Mutating a nanobody against an F420-dependent oxidoreductase

The target was a TIGR03618 family F420-dependent PPOX class oxidoreductase from Acidimicrobiia.

Target sequence: MALDPDVKAFATGGKNFAALTTMLPSGQPSTHLMWVDADDDYVLINTETGRQKFRNIEHDARVTVTVWDETNPYRYVEARGSVQETVTGPEARAHIDACAKRYMEVDDYPNPIETERVILKIAVDRVHKFNV

Starting nanobody, numbered sequentially along the chain: QVQLVESGGGSVQAGGSLRLSCAASGYTLSIYATAWFRQAPGKGDERVAVISSSSGSTNYADSVKGRFTISQDNAKNTVYLQMNSLKPEDTALYYCASKPLDPDVAGYINWGQGTQVTVSS

This is the structural model for those sequences.
Amino acid sequence: MALDPDVKAFATGGKNFAALTTMLPSGQPSTHLMWVDADDDYVLINTETGRQKFRNIEHDARVTVTVWDETNPYRYVEARGSVQETVTGPEARAHIDACAKRYMEVDDYPNPIETERVILKIAVDRVHKFNV
Amino acid sequence: QVQLVESGGGSVQAGGSLRLSCAASGYTLSIYATAWFRQAPGKGDERVAVISSSSGSTNYADSVKGRFTISQDNAKNTVYLQMNSLKPEDTALYYCASKPLDPDVAGYINWGQGTQVTVSS
Repeated sequence: MALDPDVKAFATGGKNFAALTTMLPSGQPSTHLMWVDADDDYVLINTETGRQKFRNIEHDARVTVTVWDETNPYRYVEARGSVQETVTGPEARAHIDACAKRYMEVDDYPNPIETERVILKIAVDRVHKFNV
Repeated sequence: QVQLVESGGGSVQAGGSLRLSCAASGYTLSIYATAWFRQAPGKGDERVAVISSSSGSTNYADSVKGRFTISQDNAKNTVYLQMNSLKPEDTALYYCASKPLDPDVAGYINWGQGTQVTVSS
């Protein structure tokens, strides 16, 4: 299923941040800001397998990703869906390097990696748009 | 590889001043926040000052506010801590640490070894 074009545009645009909401085992929503990306089918989030947000999606794959326009925060998209795939290895490394180039303007992700980088491929089934 | 090297520590009389330096290599300051921490004998670590390299925003612990100033020199890739009106309770091992401006990283990931500051009565 092709990703909504506005969600893709926001997720790939400029240096926009996303608010990623996952569910703790208790059922409490937990929200963290993340770098964000997209391909034609998925919203993409790159993190580490050792993070709480990764453990949360292993328990409950439902997520919300809200992305706002960094130049006009009164414009945003909310993508509700679930993590459908997780990808590690060379693809995840290449992707965090590409994110570092976009957000930090460096060729390679410079920070230590304590566990494994992982791409969360998020299938979106409901979208809300504000001033979009 | 990222390295942080502190210098400028030493002994000083109460009321005196010292300037600490934290020289960074292996990265540019513009993509990190840098903090000074101290560890006094028998106490846990205290973050005394932090500077966000991208905005220049600073924050200070209440115990040092008005006396310490954190700053950075991007040309030298160095962060400074100017310590004025020093008190005996400022005696500690001072060390710097950096945190990338990457929202997925919660803590400080690069640490220096520290420089000793001793303030005598």

Every structure and binding outcome here came from computation, not from experiment.

The first trial made Pro100Thr in the nanobody's CDR3 loop, replacing a proline that rested against the target's Asn111. With this mutation, predicted affinity fell sharply. The variant could not be placed reliably on the target. Proline restricts the backbone, so its loss may have loosened the loop, at least in this sequence background.

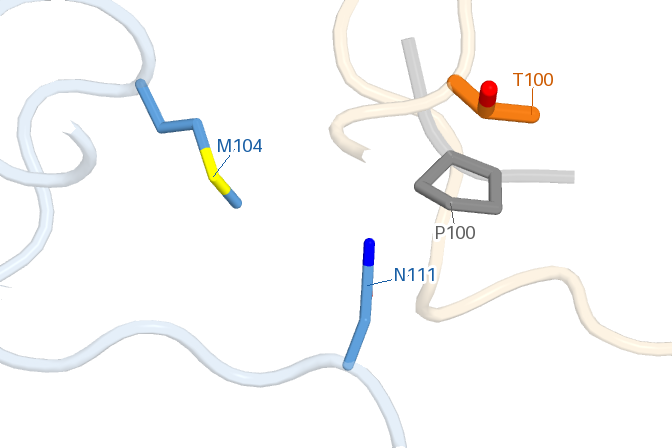
Pro100Thr near target Met104 and Asn111, with the old side chain gray, the new one orange and target residues blue. In every panel, a dashed line is a polar contact in that particular model; the text goes by what most predictions agree on, which may be fewer bonds.

Next came Tyr32Leu/Asp102His. Tyr32, in CDR1, hydrogen-bonded to the target's Asn111, while Asp102, in CDR3, lay against the target's Trp35 and hydrogen-bonded to its Tyr109. The pair greatly weakened the modelled interaction. No dependable complex emerged, and although both hydrogen bonds were at risk, the damage could not be assigned to either mutation.

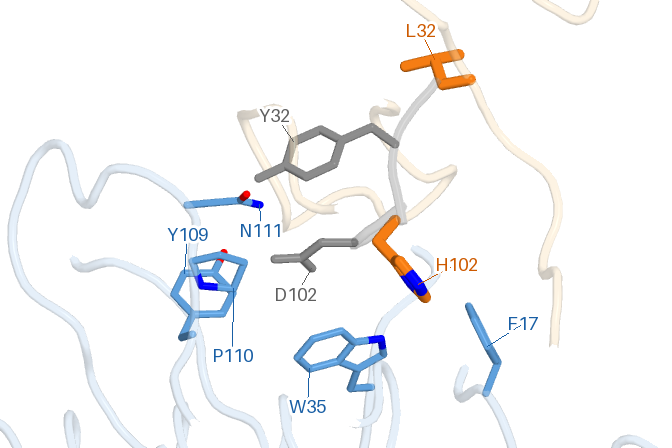
Tyr32Leu/Asp102His with target Phe17, Trp35, Tyr109, Pro110 and Asn111.

The third trial, Asp102Asn, changed only the aspartate beside the target's Trp35 and Tyr109. Predicted binding was far down, with no clear docking arrangement. Asparagine is nearly the same shape as aspartate but neutral, which suggested that the charge, or the carboxylate's strength as a hydrogen-bond acceptor, mattered here.

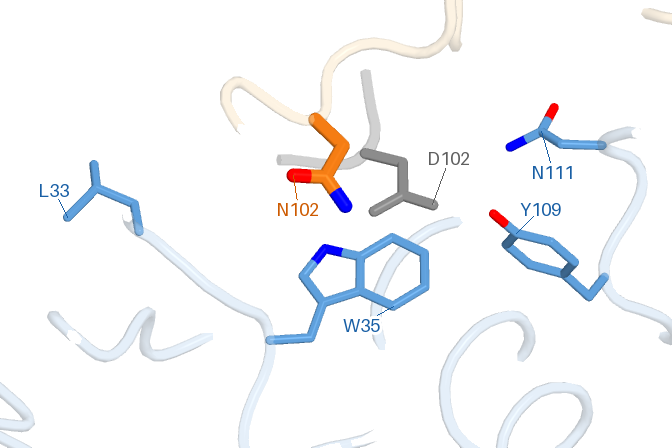
Asp102Asn laid onto the earlier pose, with target Leu33, Trp35, Tyr109 and Asn111.

Pro103Val/Val105Glu moved further along CDR3. Pro103 nestled against the target's Phe17, Leu33, Met34 and Trp35, whereas Val105 only grazed its Arg51, Tyr109 and Asn111. Computed binding was severely impaired, and the nanobody's position became uncertain. A poorer fit to the hydrophobic patch, the added charge or both could have been responsible.

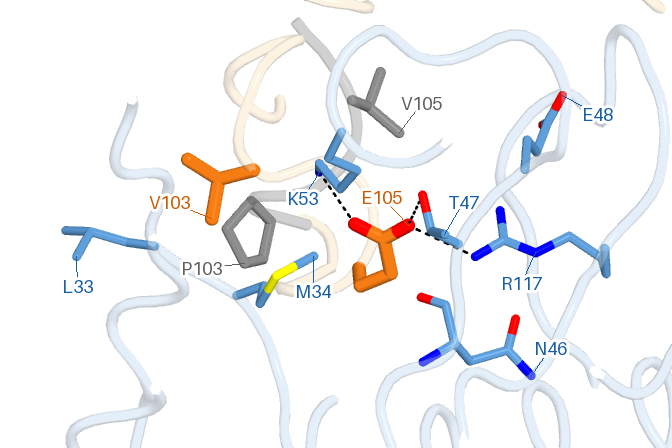
Pro103Val/Val105Glu with target residues including Leu33, Met34, Lys53 and Arg117.

Asp104Trp replaced a CDR3 aspartate that formed salt bridges with the target's Arg51, Lys53 and Arg117. It also touched target Met34, hydrogen-bonded to Thr47 and made a backbone hydrogen bond with Arg51. Expected affinity dropped steeply. No trustworthy pose was found, plausibly because a bulky, neutral ring could not replace a small acid among positive charges.

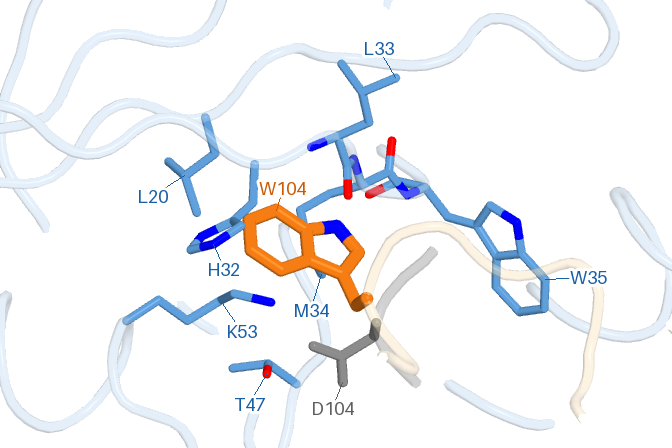
Asp104Trp laid onto the earlier pose, with target residues including Met34, Trp35, Thr47 and Lys53.

The sixth trial, Tyr32Pro/Asp104Leu, changed that same salt-bridging aspartate along with the tyrosine bonded to the target's Asn111. Together they made the predicted interaction much weaker and left its geometry unresolved. Neither new side chain could supply the old polar contacts, though their separate costs were unknown.

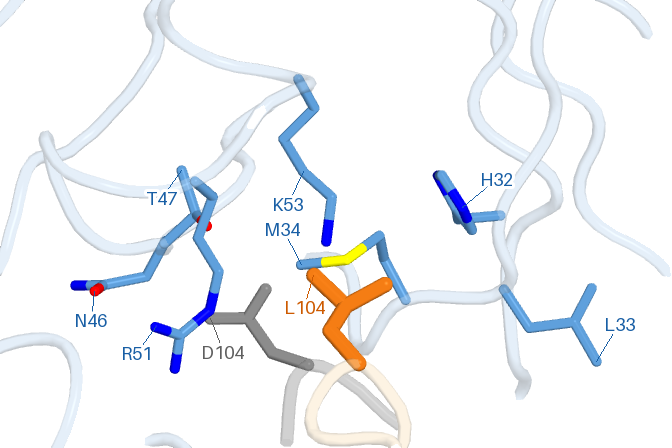
Asp104Leu laid onto the earlier pose, with target residues including Met34, Thr47, Arg51 and Lys53.

Tyr32Gly then changed the CDR1 partner of the target's Asn111 on its own. The computed call was that binding was down. There was no reliable structure to inspect, but glycine has no side chain and adds flexibility, so the tyrosine may have supported the loop as well as touching the target.

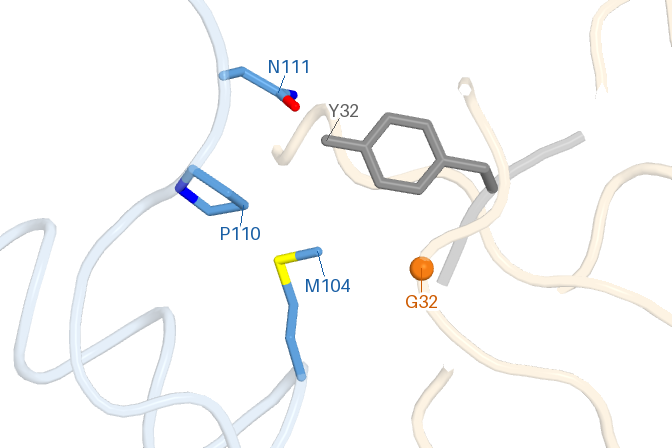
Tyr32Gly with target Met104, Pro110 and Asn111.

Pro103Met exchanged the proline on the target's Phe17, Leu33, Met34 and Trp35 for another nonpolar residue. Modelled binding was impaired, and no convincing pose appeared. Hydrophobicity alone seemed insufficient: the patch probably suited proline's compact ring, or the backbone bend it imposed.

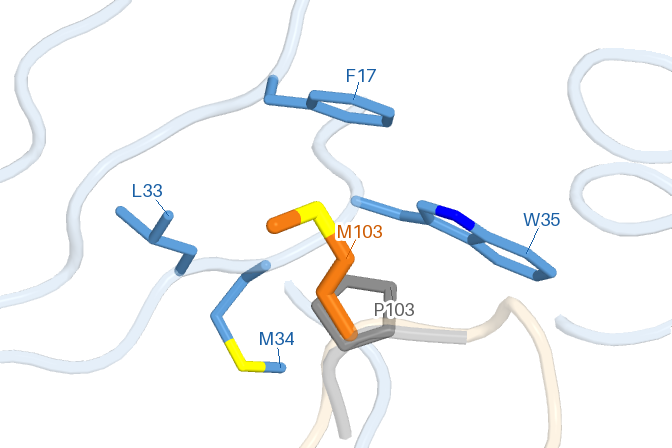
Pro103Met with target Phe17, Leu33, Met34 and Trp35.

The ninth trial, Asp102His/Asp104Tyr, replaced both CDR3 aspartates, one bonded to the target's Tyr109 and the other paired with its basic cluster. Predicted affinity fell a long way, and the complex could not be modelled with confidence. That agreed with the single mutations, which pointed to small acids at both positions. The starting nanobody remained the current lead.

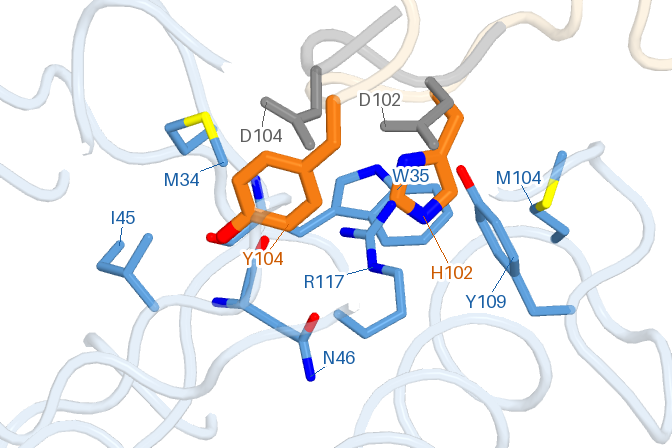
Asp102His/Asp104Tyr laid onto the earlier pose, with target residues including Met34, Trp35, Tyr109 and Arg117.

Tyr27Asn/Ala106Glu changed a CDR1 residue and a CDR3 residue, neither of which had lasting contact with the target. The pair strengthened the predicted interaction, and this variant became the current lead. Asn27 brushed the target's Val106 and Pro110, Glu106 just reached the target's His32, and the nanobody's Ile31 gained packing against target Val106. CDR1 may have settled more favorably, but these contacts did not establish which mutation helped.

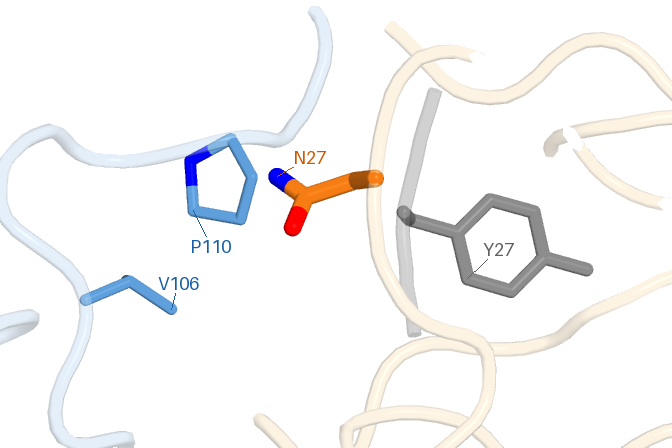
Tyr27Asn with target Val106 and Pro110.

On that background, Tyr32Glu replaced a tyrosine that now only skimmed the target's Pro110 and Asn111. Computed binding was down, so the mutation was dropped. Glu32 found no consistent partner. The nanobody's Ile31 lost its packing against target Met104 and Val106, although its Ser30 picked up contact with that methionine. Again, the tyrosine seemed to help position its CDR1 neighbors.

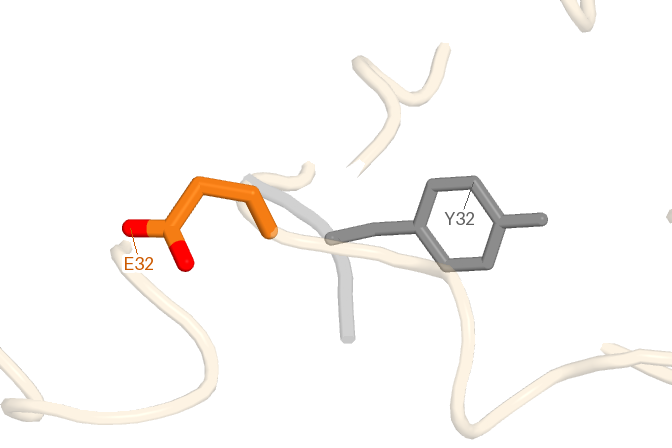
Tyr32Glu, with the old binder laid onto the new pose and no target residue close enough to draw.

The twelfth trial applied Pro100Thr to the current lead, where the proline still leaned on the target's Asn111. Predicted binding was improved, and the mutation was carried forward. Thr100 kept the packing and added a hydrogen bond to Asn111. The nanobody's Asn27 settled against target Pro110, and its Ser30 and Leu101 against target Met104. Meanwhile, its Ile31 left target Met104 and Val106, and its Asp104 lost packing with target Thr47.

The same mutation had been very costly in the first trial. The difference was Tyr27Asn/Ala106Glu, which perhaps allowed a loop arrangement in which threonine's hydrogen bond outweighed the loss of proline's rigidity.

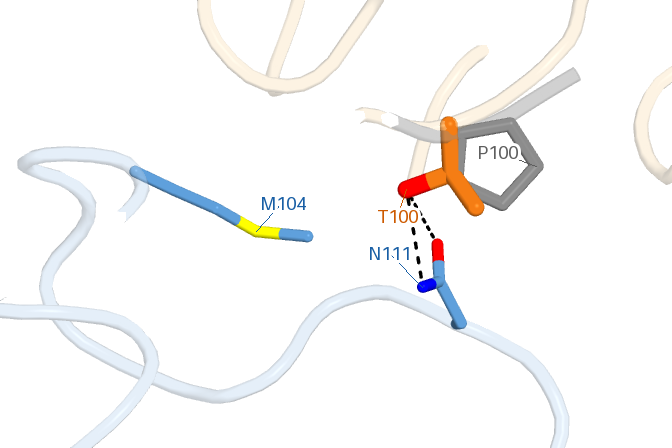
Pro100Thr with target Met104 and Asn111.

Asn27Leu/Thr100Met put nonpolar side chains in place of the asparagine against the target's Pro110 and the threonine bonded to its Asn111. The modified nanobody's expected affinity fell sharply. Leu27 made no stable contact, Met100 touched Asn111 without the hydrogen bond, and the nanobody's Ser30 came away from target Met104. Both sites may have preferred something smaller and polar, though the trial did not separate them.

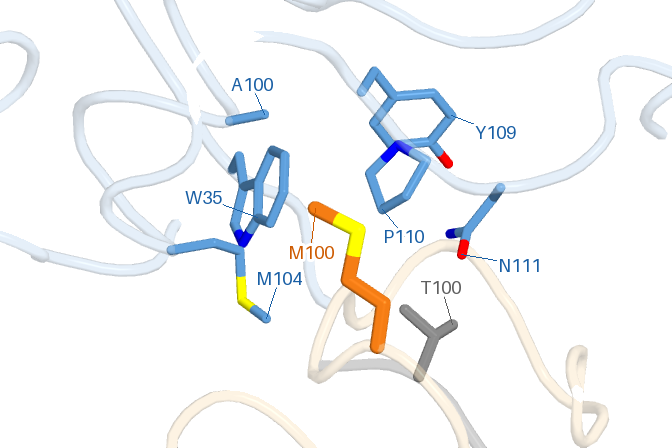
Thr100Met with target residues including Trp35, Met104, Tyr109 and Asn111.

Asp102Gly followed, at the aspartate that pressed against the target's Trp35 and Tyr109 and hydrogen-bonded to the latter. It weakened the computed interaction greatly, leaving no well-defined complex. Taken with Asp102Asn, this suggested that the carboxylate was important in both backgrounds.

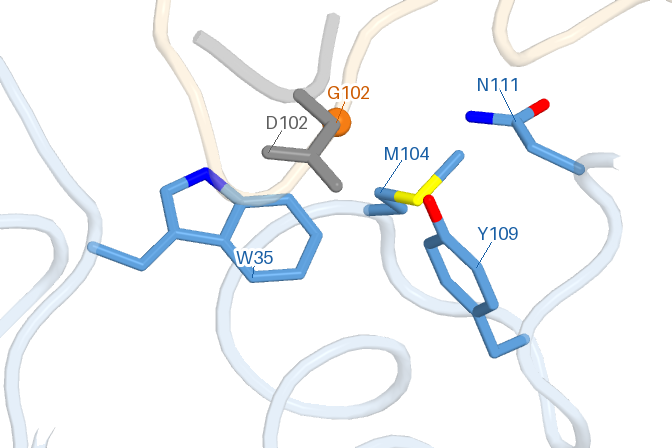
Asp102Gly with target Trp35, Met104, Tyr109 and Asn111.

The fifteenth trial was Asn27Glu/Val105Leu. Asn27 sat against the target's Pro110, and Val105 lightly touched its Arg51, Tyr109 and Asn111. The prediction had binding far down, with a pose too uncertain to explain why. Both replacements were longer, so crowding was one possibility and the new charge another.

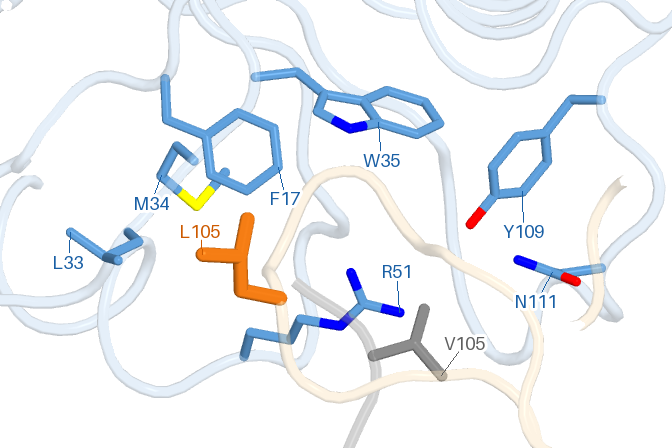
Val105Leu laid onto the earlier pose, with target residues including Arg51, Tyr109 and Asn111.

Asn27Ser changed only the CDR1 residue beside the target's Pro110. Modelled binding was improved, making this the current lead. Ser27 lay against the same proline, and no contacts were gained or lost elsewhere, so the contacts did not explain the gain. The smaller polar side chain may simply have fitted more comfortably.

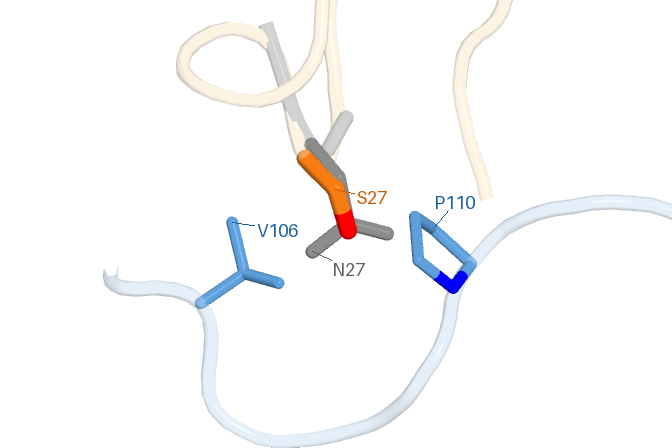
Asn27Ser with target Val106 and Pro110.

Pro103Met was then tried in this new background, where the proline still met the target's Phe17, Leu33, Met34 and Trp35. Predicted affinity plunged, and the variant had no reliable placement. Methionine had now lost ground in two backgrounds, supporting the idea that this patch favored proline's particular shape.

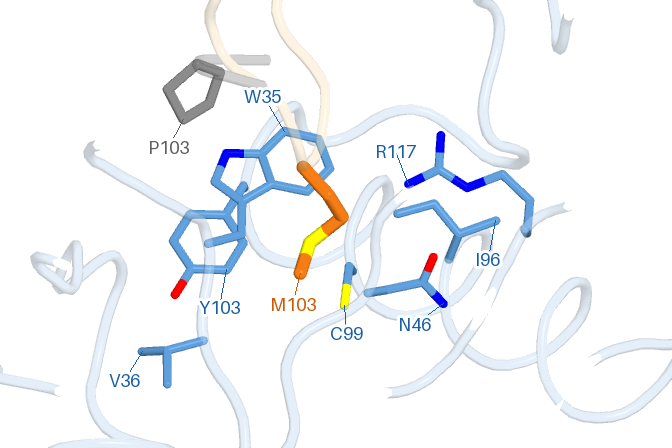
Pro103Met laid onto the earlier pose, with target residues including Trp35, Val36, Asn46 and Tyr103.

Leu29Phe enlarged a CDR1 residue that made only glancing contact with the target's Met104, Glu105 and Val106. It left the modelled interaction much weaker and was not kept. Phe29 packed against those same residues, but the nanobody's Leu101 lost its hold on target Met104. The ring may have gained its contacts at the expense of how CDR3 sat.

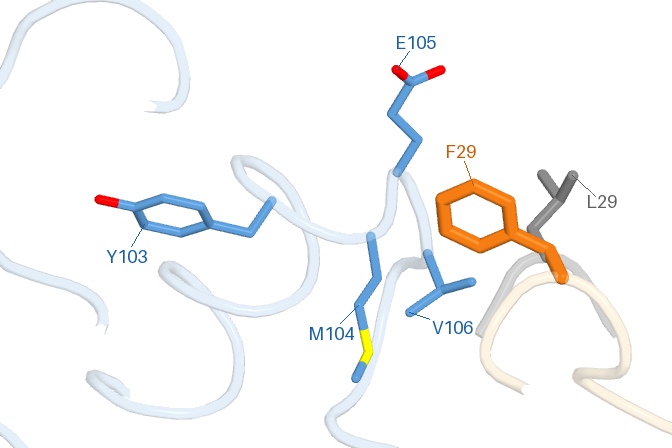
Leu29Phe with target Tyr103, Met104, Glu105 and Val106.

The best design overall came from the sixteenth trial and carried Tyr27Ser/Pro100Thr/Ala106Glu relative to the start. It was predicted to bind far better than the starting nanobody, with a confidently modelled interface.

Final sequence: QVQLVESGGGSVQAGGSLRLSCAASGSTLSIYATAWFRQAPGKGDERVAVISSSSGSTNYADSVKGRFTISQDNAKNTVYLQMNSLKPEDTALYYCASKTLDPDVEGYINWGQGTQVTVSS

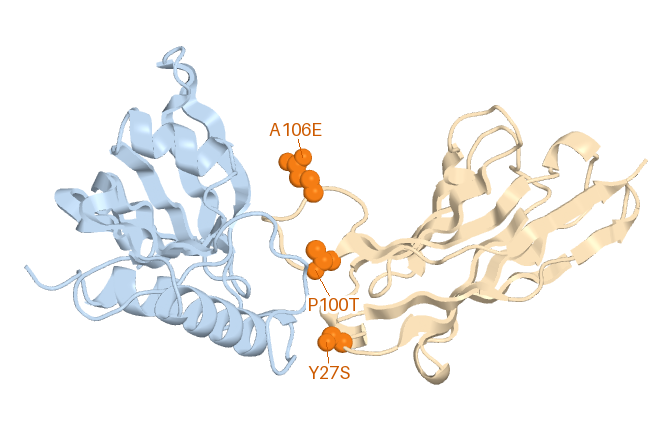
The whole final complex, with the target pale blue, the nanobody pale orange and side chains that differ from the start as orange spheres.

Against this target, the predictions favored a CDR3 built around Asp102, Pro103 and Asp104. That meant a small acid beside the target's Trp35 and Tyr109, a compact ring on its hydrophobic patch around Phe17 and Leu33, and another small acid bonded to its Thr47, Arg51 and Lys53. Every variant that altered this core fared worse.

Around the core, they favored serine at nanobody position 27 against target Pro110, and threonine at position 100 bonded to target Asn111, the latter only once positions 27 and 106 had changed. The nanobody's Ser30 and Leu101 covered target Met104, and its Ile109 touched target Asn111, though none of these was varied and Glu106 was never tested alone. The predictions argued against neutralizing either aspartate, replacing Pro103 or Tyr32, or putting a large aromatic ring at position 29.